Redesigning a nanobody against a Verrucomicrobiota nucleotidyltransferase

The target, a nucleotidyltransferase from Verrucomicrobiota (possibly one domain of it): MKNKHTILQIIRGIEPEIRDFGVANLWMFGSAARDETIIHDVDFLVEFVDRPSFMAFMNLKFFLEEKIGMPVDLFTKQSCPDRFMRRIKSDLLHVA

The starting nanobody: QVQLQESGGGLVQAGGSLRLSCAVSGSTFIPYAIDWYRQAPGKQRELVASLLSDGSTEYADSVKGRFTITRDNAKNTVYLQMNSLKPEDTAVYYCHAAYPNLGRPGGFIHYWGQGTQVTVSS

Predicted starting complex, target first:
Amino acid sequence: MKNKHTILQIIRGIEPEIRDFGVANLWMFGSAARDETIIHDVDFLVEFVDRPSFMAFMNLKFFLEEKIGMPVDLFTKQSCPDRFMRRIKSDLLHVA
Amino acid sequence: QVQLQESGGGLVQAGGSLRLSCAVSGSTFIPYAIDWYRQAPGKQRELVASLLSDGSTEYADSVKGRFTITRDNAKNTVYLQMNSLKPEDTAVYYCHAAYPNLGRPGGFIHYWGQGTQVTVSS
């Protein structure tokens, strides 16, 4: 199990690859962004430059899981309702 | 509770064909996507085919023109027709379903089958 600092270091090291998936912005939220003692998975909000295929979305999820070594929940910004965005807004940490 | 059960794997010679089945139970909702993944020893899992709820399909470049994903709604079953098989298609094939996560909108709930082995010999 990795902590917030370690996860952020990994993301910095793979930023060019993240961009190659067509990612414009990536935020971490949830227990990992809050640096909780127990982190079971890592929540990311992603904004793509262009609307991705479902395959492209899932390939990014698996790429992040491989590099981080933890389960990843991936959410697209375009698909999130305003109410959900307001709920997670205080947790959002821009990571790429 | 969604459950996925794969079948139809086996040993086949290069150039041959095989049809995998994924029976879906435990939900009356149509998933956003039902997919086939494969994983060869020592490799990362690869998404090979997706069937989206609107009926559109997506394929990995490595299988385009050889694999076809289809659905039989009456049987609640998804198929992967694999033609012109090559030794590099050897892998465990997994069925996967992605349902909208109503509690965390913008995300998915993911369900996986146990996998079925496909072995393509020269």

The site had two neighbouring parts. One was a largely hydrophobic helix on the target, carrying Phe54, Met55, Phe57, Met58, Lys61 and Phe62. The other, reached by the nanobody's CDR3 loop, combined the target's strand residues Asp43, Asp73 and Phe75 with nearby Pro81 and Phe84.

Every structure and binding outcome here was computed, not measured. Each mutant was built on, and compared with, the best design up to that point, called the baseline. Numbering runs sequentially along each chain rather than by an antibody scheme. Substituted residues always belong to the nanobody, and the partners they touch belong to the target.

1. The first mutant carried p.His110Tyr in CDR3, where histidine rested against the target's Met58 and Lys61. When it came to this substitution, predicted binding got better, and the mutant became the baseline. Tyrosine kept the same partners. Its larger ring probably covered the methionine and the hydrocarbon stem of the lysine more fully.

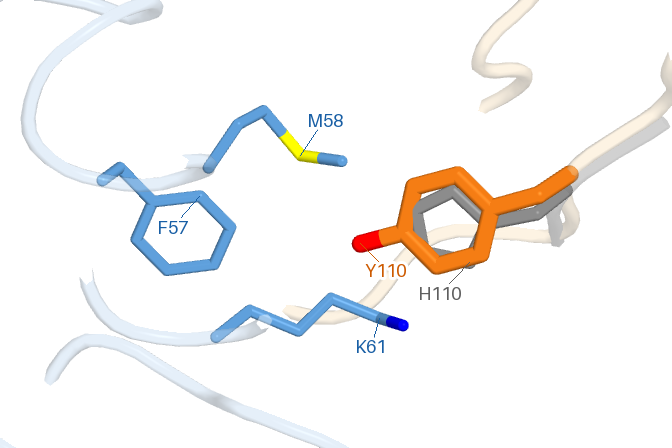
Close-up of p.His110Tyr with target Phe57, Met58 and Lys61, showing the old side chain in gray, the new one in orange and target residues in blue. These views use one predicted model apiece and draw its polar contacts as dashes; the text counts only contacts that most of the models share.

2. Next came p.Pro100Asp and p.Gly107Asn, both in CDR3. Pro100 had no stable partner, while Gly107 grazed Leu74 and Phe75. The pair appeared to compromise modelled binding and was dropped. Asn107 hydrogen-bonded to the Leu74 backbone and met Phe75, but the nanobody's Pro105 lost Phe84. The new side chain may have shifted the loop, costing more than its hydrogen bond earned.

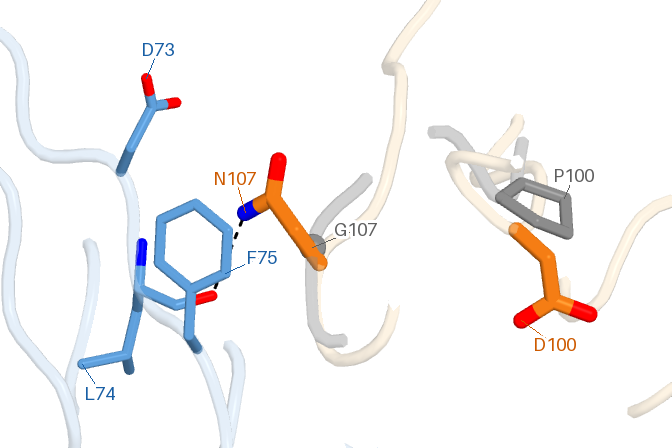
Close-up of p.Gly107Asn and p.Pro100Asp with target Asp73, Leu74 and Phe75.

3. This mutant combined p.Arg104Asp and p.Tyr110Asp. Arg104 formed salt bridges with Asp43 and Asp73 and lay against Phe75 and Phe84, while Tyr110 covered Met58 and Lys61. The result was a steep decline in predicted binding, and the baseline stood. No reliable pose emerged. Placing an acid beside the target's aspartates and removing the tyrosine ring were both plausible causes.

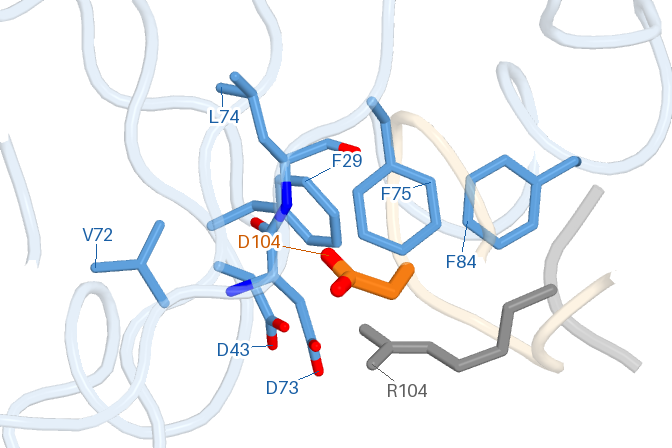
Close-up of p.Arg104Asp, laid onto the earlier design's pose, with target residues including Asp43, Asp73, Phe75 and Phe84.

4. Here p.Asp35Val in CDR1 accompanied p.Pro105Ile in CDR3. Asp35 only brushed Phe54, and Pro105 sat against Pro81 and Phe84. The predicted effect was stronger binding, so both were carried forward. Val35 packed against Phe54, Ile105 kept only Pro81, and the nanobody's framework Leu47 gained Asn59 and Phe62. Trading a charge for a hydrophobic group beside a phenylalanine made chemical sense, though neither substitution was tested alone.

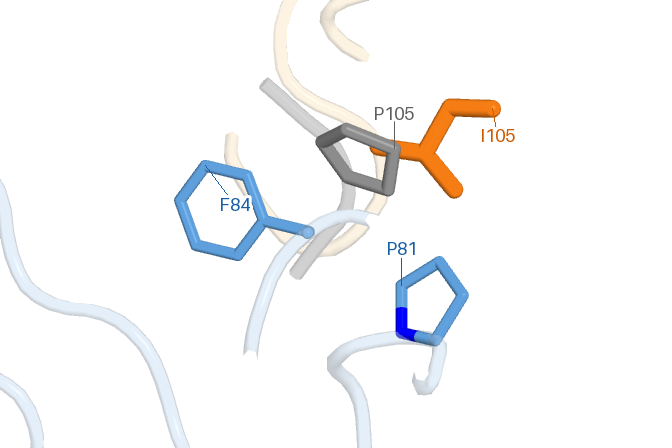
Close-up of p.Pro105Ile with target Pro81 and Phe84.

5. The substitutions p.Gly103Glu and p.Tyr110Glu replaced a glycine that skimmed Arg87 and the tyrosine on Met58 and Lys61. With these two, computed binding got worse, and neither was kept. Glu103 found no lasting partner. Glu110 formed a salt bridge with Lys61 but let go of Met58, suggesting that pairing with the lysine's charge was a poor trade for hydrophobic cover.

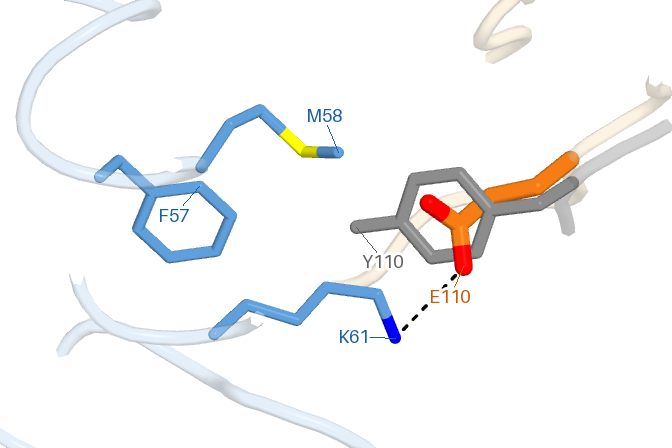
Close-up of p.Tyr110Glu with target Phe57, Met58 and Lys61.

6. On its own, p.Tyr110His restored the original residue in place of the tyrosine on Met58 and Lys61. The reversal appeared to compromise predicted binding, so tyrosine stayed. Histidine reached the same partners, but the nanobody's Arg104 lost its salt bridges with Asp43 and Asp73 and sat near the like-charged Arg87. The ring at 110 may therefore have helped position the rest of CDR3.

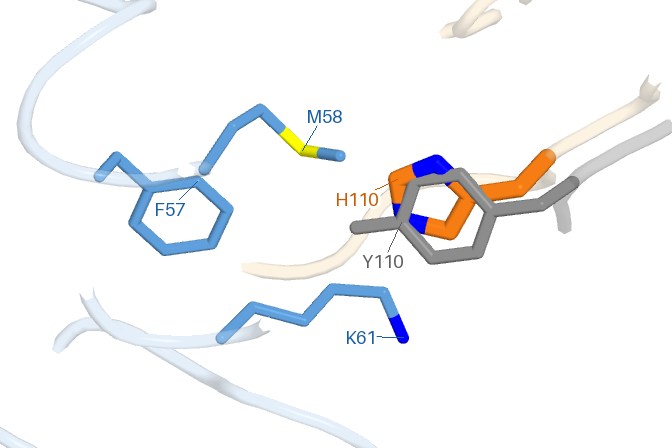
Close-up of p.Tyr110His with target Phe57, Met58 and Lys61.

7. Another mutant paired p.Gly103Asn with p.Tyr110Arg, again changing the glycine near Arg87 and the tyrosine over Met58 and Lys61. Introducing them brought a large decline in modelled binding, and they were discarded. Asn103 made no consistent contact. Arg110 lost Met58 and put its positive charge beside Lys61, so repulsion may have compounded the loss of packing.

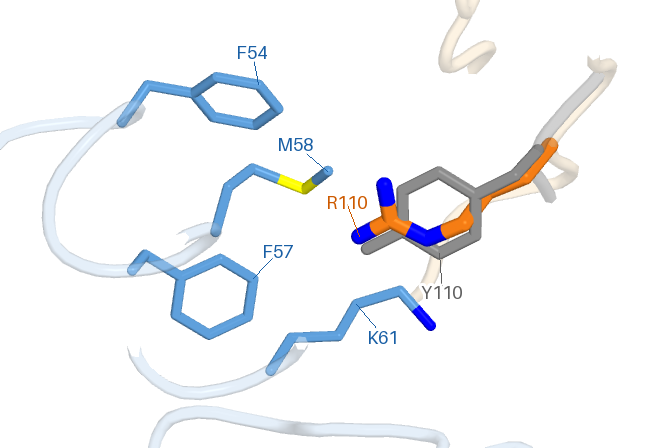
Close-up of p.Tyr110Arg with target Phe54, Phe57, Met58 and Lys61.

8. Then came p.Glu58Trp in CDR2 with p.Arg104Val. The nanobody's Glu58 hydrogen-bonded to Ser53 and touched Met55, while Arg104 paired with Asp43 and Asp73 and leaned on Phe75. The predicted effect was far weaker binding, leaving the baseline in place. The complex could not be modelled with confidence. Valine cannot form salt bridges and tryptophan is much bulkier than glutamate, so either could have been responsible.

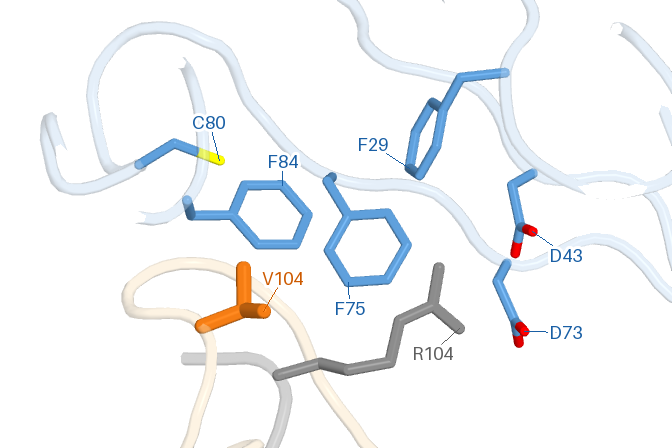
Close-up of p.Arg104Val with target Phe29, Asp43, Asp73, Phe75, Cys80 and Phe84.

9. This mutant joined p.Leu52Ser in CDR2 to p.Ile105Pro. Leu52 lay against Phe54, and Ile105 against Pro81. For this pair, predicted binding stayed about where it was, and the baseline was unchanged. Ser52 scarcely reached Phe54, while proline recovered Phe84. A loss and a gain may have cancelled, or both may have mattered little.

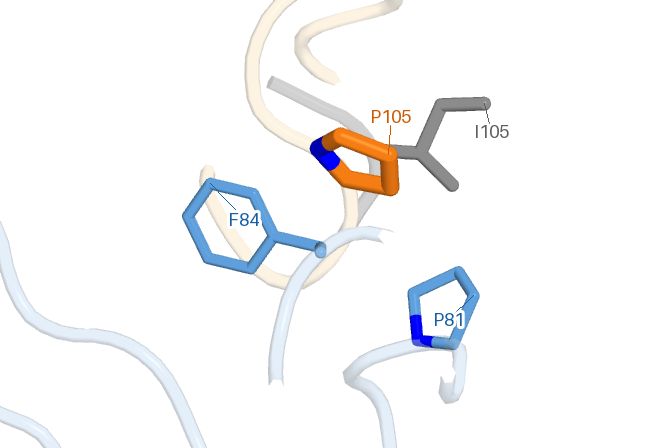
Close-up of p.Ile105Pro with target Pro81 and Phe84.

10. Together, p.Glu58Ala and p.Tyr110Gln replaced the glutamate that met Ser53 and Met55 and the tyrosine that met Met58 and Lys61. They appeared to compromise computed binding severely and were rejected. With no trustworthy pose, the cause remained uncertain, although the mutant had given up a hydrogen-bonding group at one end of the target helix and an aromatic ring further along.

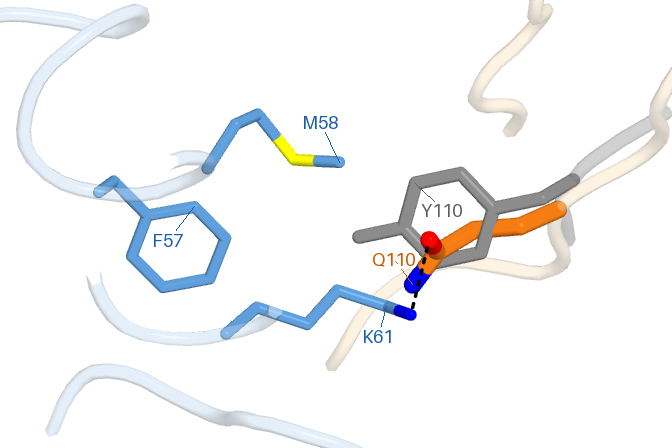
Close-up of p.Tyr110Gln with target Phe57, Met58 and Lys61.

11. Two CDR2 substitutions followed, p.Leu52Ile and p.Tyr59Gln. Leu52 contacted Phe54, and Tyr59 just grazed Met55. Introducing them gave no real shift in predicted binding, and they were not adopted. Isoleucine still packed against Phe54, and glutamine remained at the fringe of Met55, as might be expected from a conservative swap and a peripheral one.

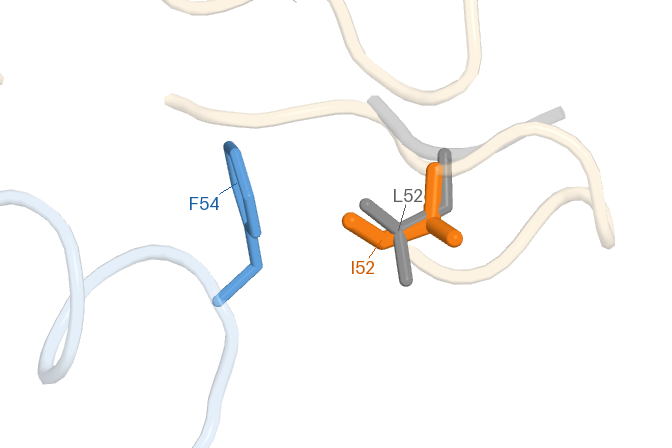
Close-up of p.Leu52Ile with target Phe54.

12. The single substitution p.Tyr110Asn exchanged the ring on Met58 and Lys61 for a small amide. Its modelled effect was weaker binding, so the baseline held. Asn110 had no steady partner, and the nanobody's Arg104 lost its salt bridge with Asp73. Asparagine was probably too short and polar to cover this patch.

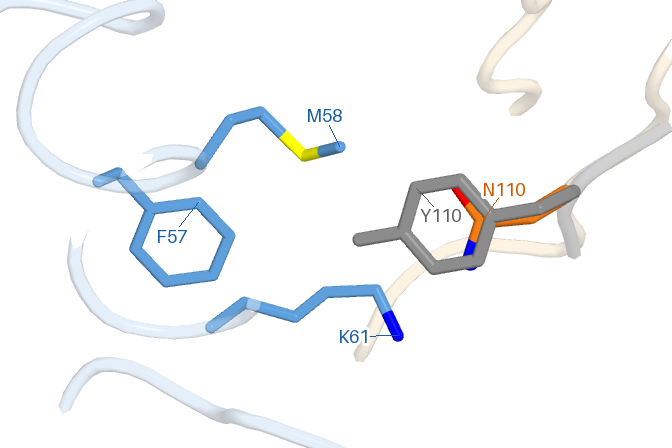
Close-up of p.Tyr110Asn with target Phe57, Met58 and Lys61.

13. Next, p.Tyr32Ser in CDR1 was combined with p.Ala98Ile in CDR3. Tyr32 packed against Phe54, which Ala98 touched only lightly. With this combination, predicted binding got worse, and it was set aside. Ile98 reached Phe54 and Met58, whereas Ser32 lost contact. Either the missing ring outweighed the added packing, or isoleucine crowded the interface.

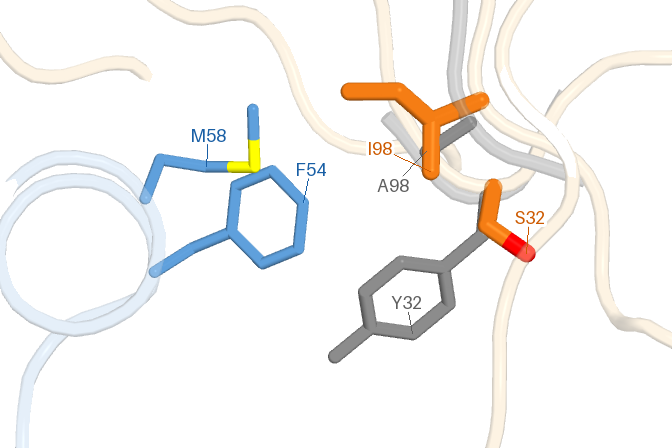
Close-up of p.Ala98Ile and p.Tyr32Ser with target Phe54 and Met58.

14. In CDR1, p.Phe29Ser changed a nanobody phenylalanine with no persistent target contact. It appeared to be neutral for computed binding and was not retained. Serine had no partner either, consistent with a position outside the interface.

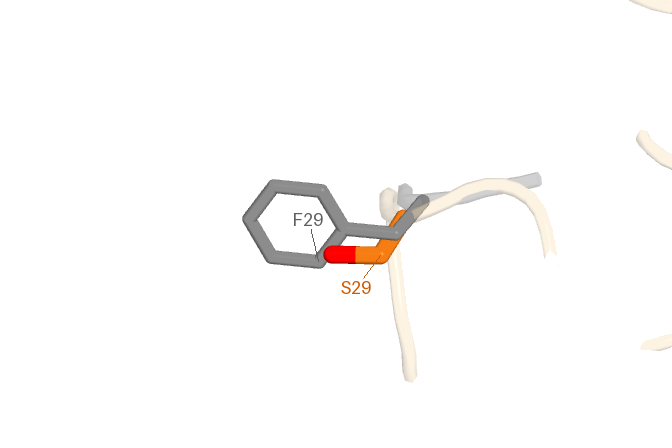
Close-up of p.Phe29Ser, with no target residue close enough to draw.

15. This mutant carried p.Ile105Pro and p.Gly107Leu. Ile105 touched Pro81, and Gly107 brushed Phe75. What followed was a decline in predicted binding, and the baseline remained. Leu107 packed against Asp73, Leu74 and Phe75, but the nanobody's Arg104 lost Phe75, and Pro105 reached only Pro81. As with asparagine earlier, a side chain at 107 may have disturbed its neighbours in the loop.

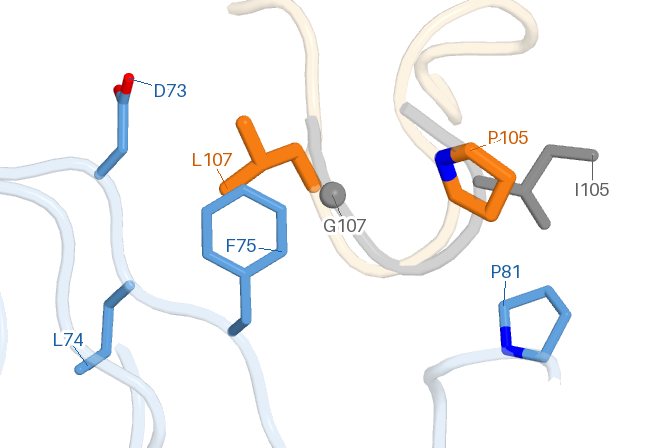
Close-up of p.Ile105Pro and p.Gly107Leu with target Asp73, Leu74, Phe75 and Pro81.

16. The pair p.Ala33Leu and p.Tyr110Val altered a CDR1 alanine against Phe54 and the tyrosine against Met58 and Lys61. The expected effect was much weaker binding, and both were dropped. No dependable pose was found. Leucine may have been too large for the alanine's space, or valine too short to replace the ring.

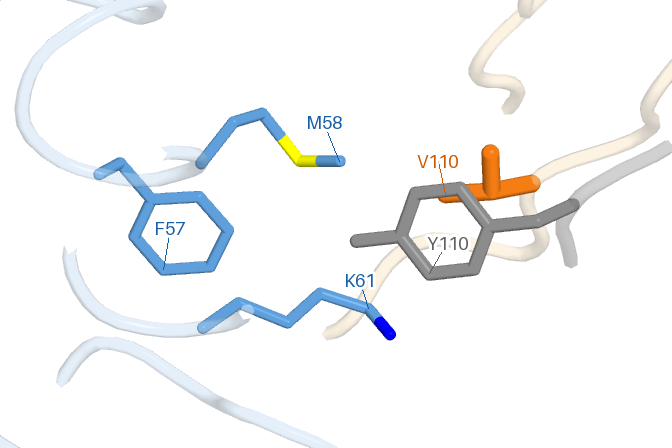
Close-up of p.Tyr110Val with target Phe57, Met58 and Lys61.

17. Here p.Gly107Asn came with p.Tyr110Trp. Gly107 lay just within reach of Phe75, and Tyr110 spanned Met58 and Lys61. In this case predicted binding got far worse, so neither was kept. Asn107 met Phe75, Trp110 contacted Phe54 and Met58 but not Lys61, and the nanobody's Phe108 lost Phe57. The bigger ring may have displaced the loop, though Asn107 shared the suspicion.

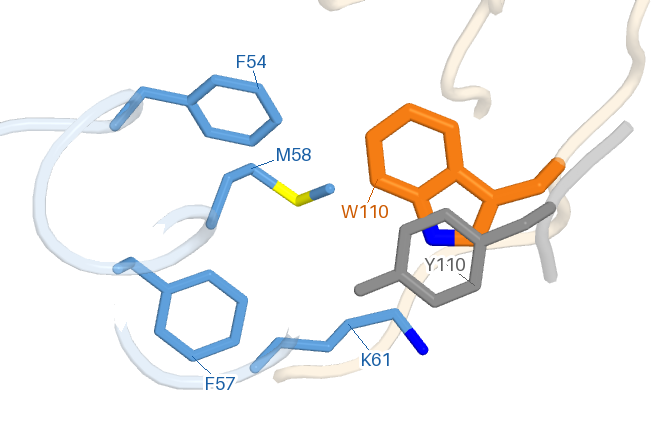
Close-up of p.Tyr110Trp with target Phe54, Phe57, Met58 and Lys61.

18. Tested alone, p.Pro100Asp replaced a proline with no stable target partner. It appeared to be neutral for modelled binding, and the baseline stayed. Asp100 made no steady contact. The nanobody's Arg104 lost Asp43 and Phe75 without an evident penalty, which the contacts did not explain. Although the baseline had since changed, this pointed to p.Gly107Asn as the likelier problem in mutant 2.

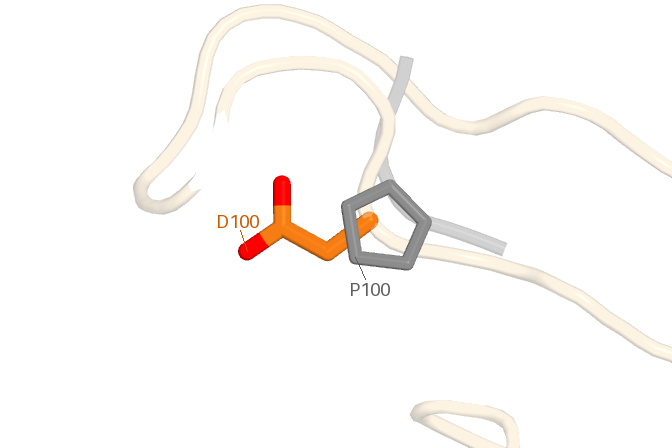
Close-up of p.Pro100Asp, with no target residue close enough to draw.

19. Within CDR3, p.His96Ile was paired with p.Ile105Pro. His96 hardly touched Met58, and Ile105 rested on Pro81. Introducing them gave an improvement in predicted binding, and this mutant became the baseline. Ile96 packed against Phe62, Pro105 regained Phe84, and the backbone of the nanobody's Gly103 hydrogen-bonded to Arg87. Better hydrophobic cover and a more firmly seated loop could both have contributed.

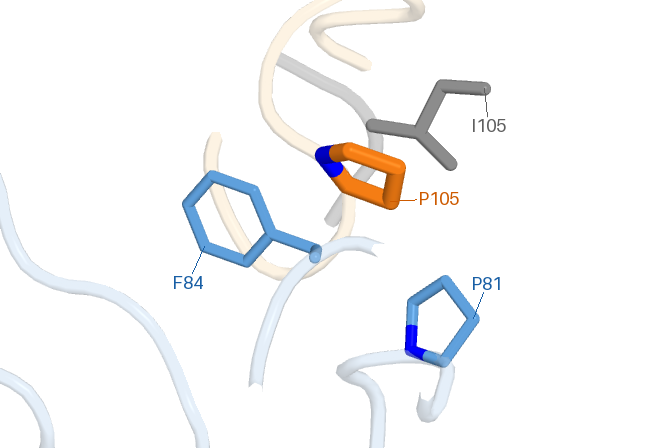
Close-up of p.Ile105Pro with target Pro81 and Phe84.

Mutant 19 was the best design overall, with a confidently modelled interface and far better predicted binding than the start. It carried p.Asp35Val, p.His96Ile and p.His110Tyr, with position 105 back at its original proline.

The final sequence: QVQLQESGGGLVQAGGSLRLSCAVSGSTFIPYAIVWYRQAPGKQRELVASLLSDGSTEYADSVKGRFTITRDNAKNTVYLQMNSLKPEDTAVYYCIAAYPNLGRPGGFIYYWGQGTQVTVSS

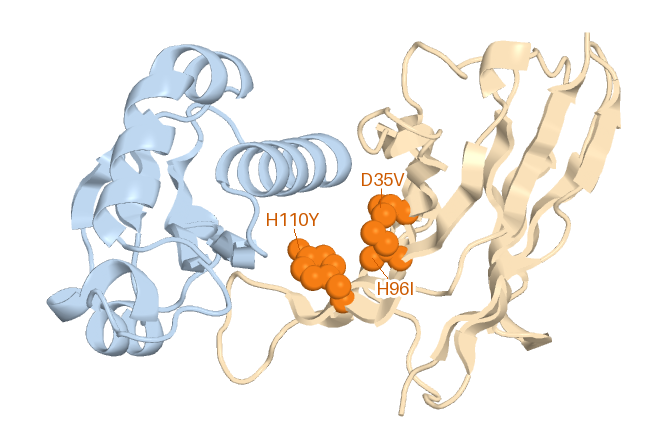
The whole final complex, with the target in pale blue, the nanobody in pale orange and side chains that differ from the start as orange spheres.

So what did this target want? The predictions favored broad hydrophobic cover of its helix. The nanobody's Tyr32, Ala33, Val35, Leu52, Ala98 and Phe108 surrounded the target's Phe54, while its Tyr37, Leu47 and Ile96 met Phe62. At the edges, the nanobody's Glu58 hydrogen-bonded to Ser53, and its framework Gln44 and Arg45 paired with Glu66 and Glu65. The clearest preference was for tyrosine at 110, spanning the target's Met58 and Lys61. Histidine and asparagine were each predicted to be worse, as was every combination that put another residue there.

On the other part of the site, the predictions favored arginine at nanobody position 104, facing the target's Asp43 and Asp73, along with glycine at 107. The best design also had proline at 105, against Pro81 and Phe84. The evidence for these came from paired substitutions and was less direct. Nanobody positions 29 and 100, and probably 52 and 59, tolerated the changes tried.

The models argued against putting a charge at 110, adding a side chain at 107, or replacing Arg104 or Glu58. They also cautioned against chasing new contacts for their own sake, since an added hydrogen bond, salt bridge or hydrophobic contact often came with lost packing and weaker predicted binding.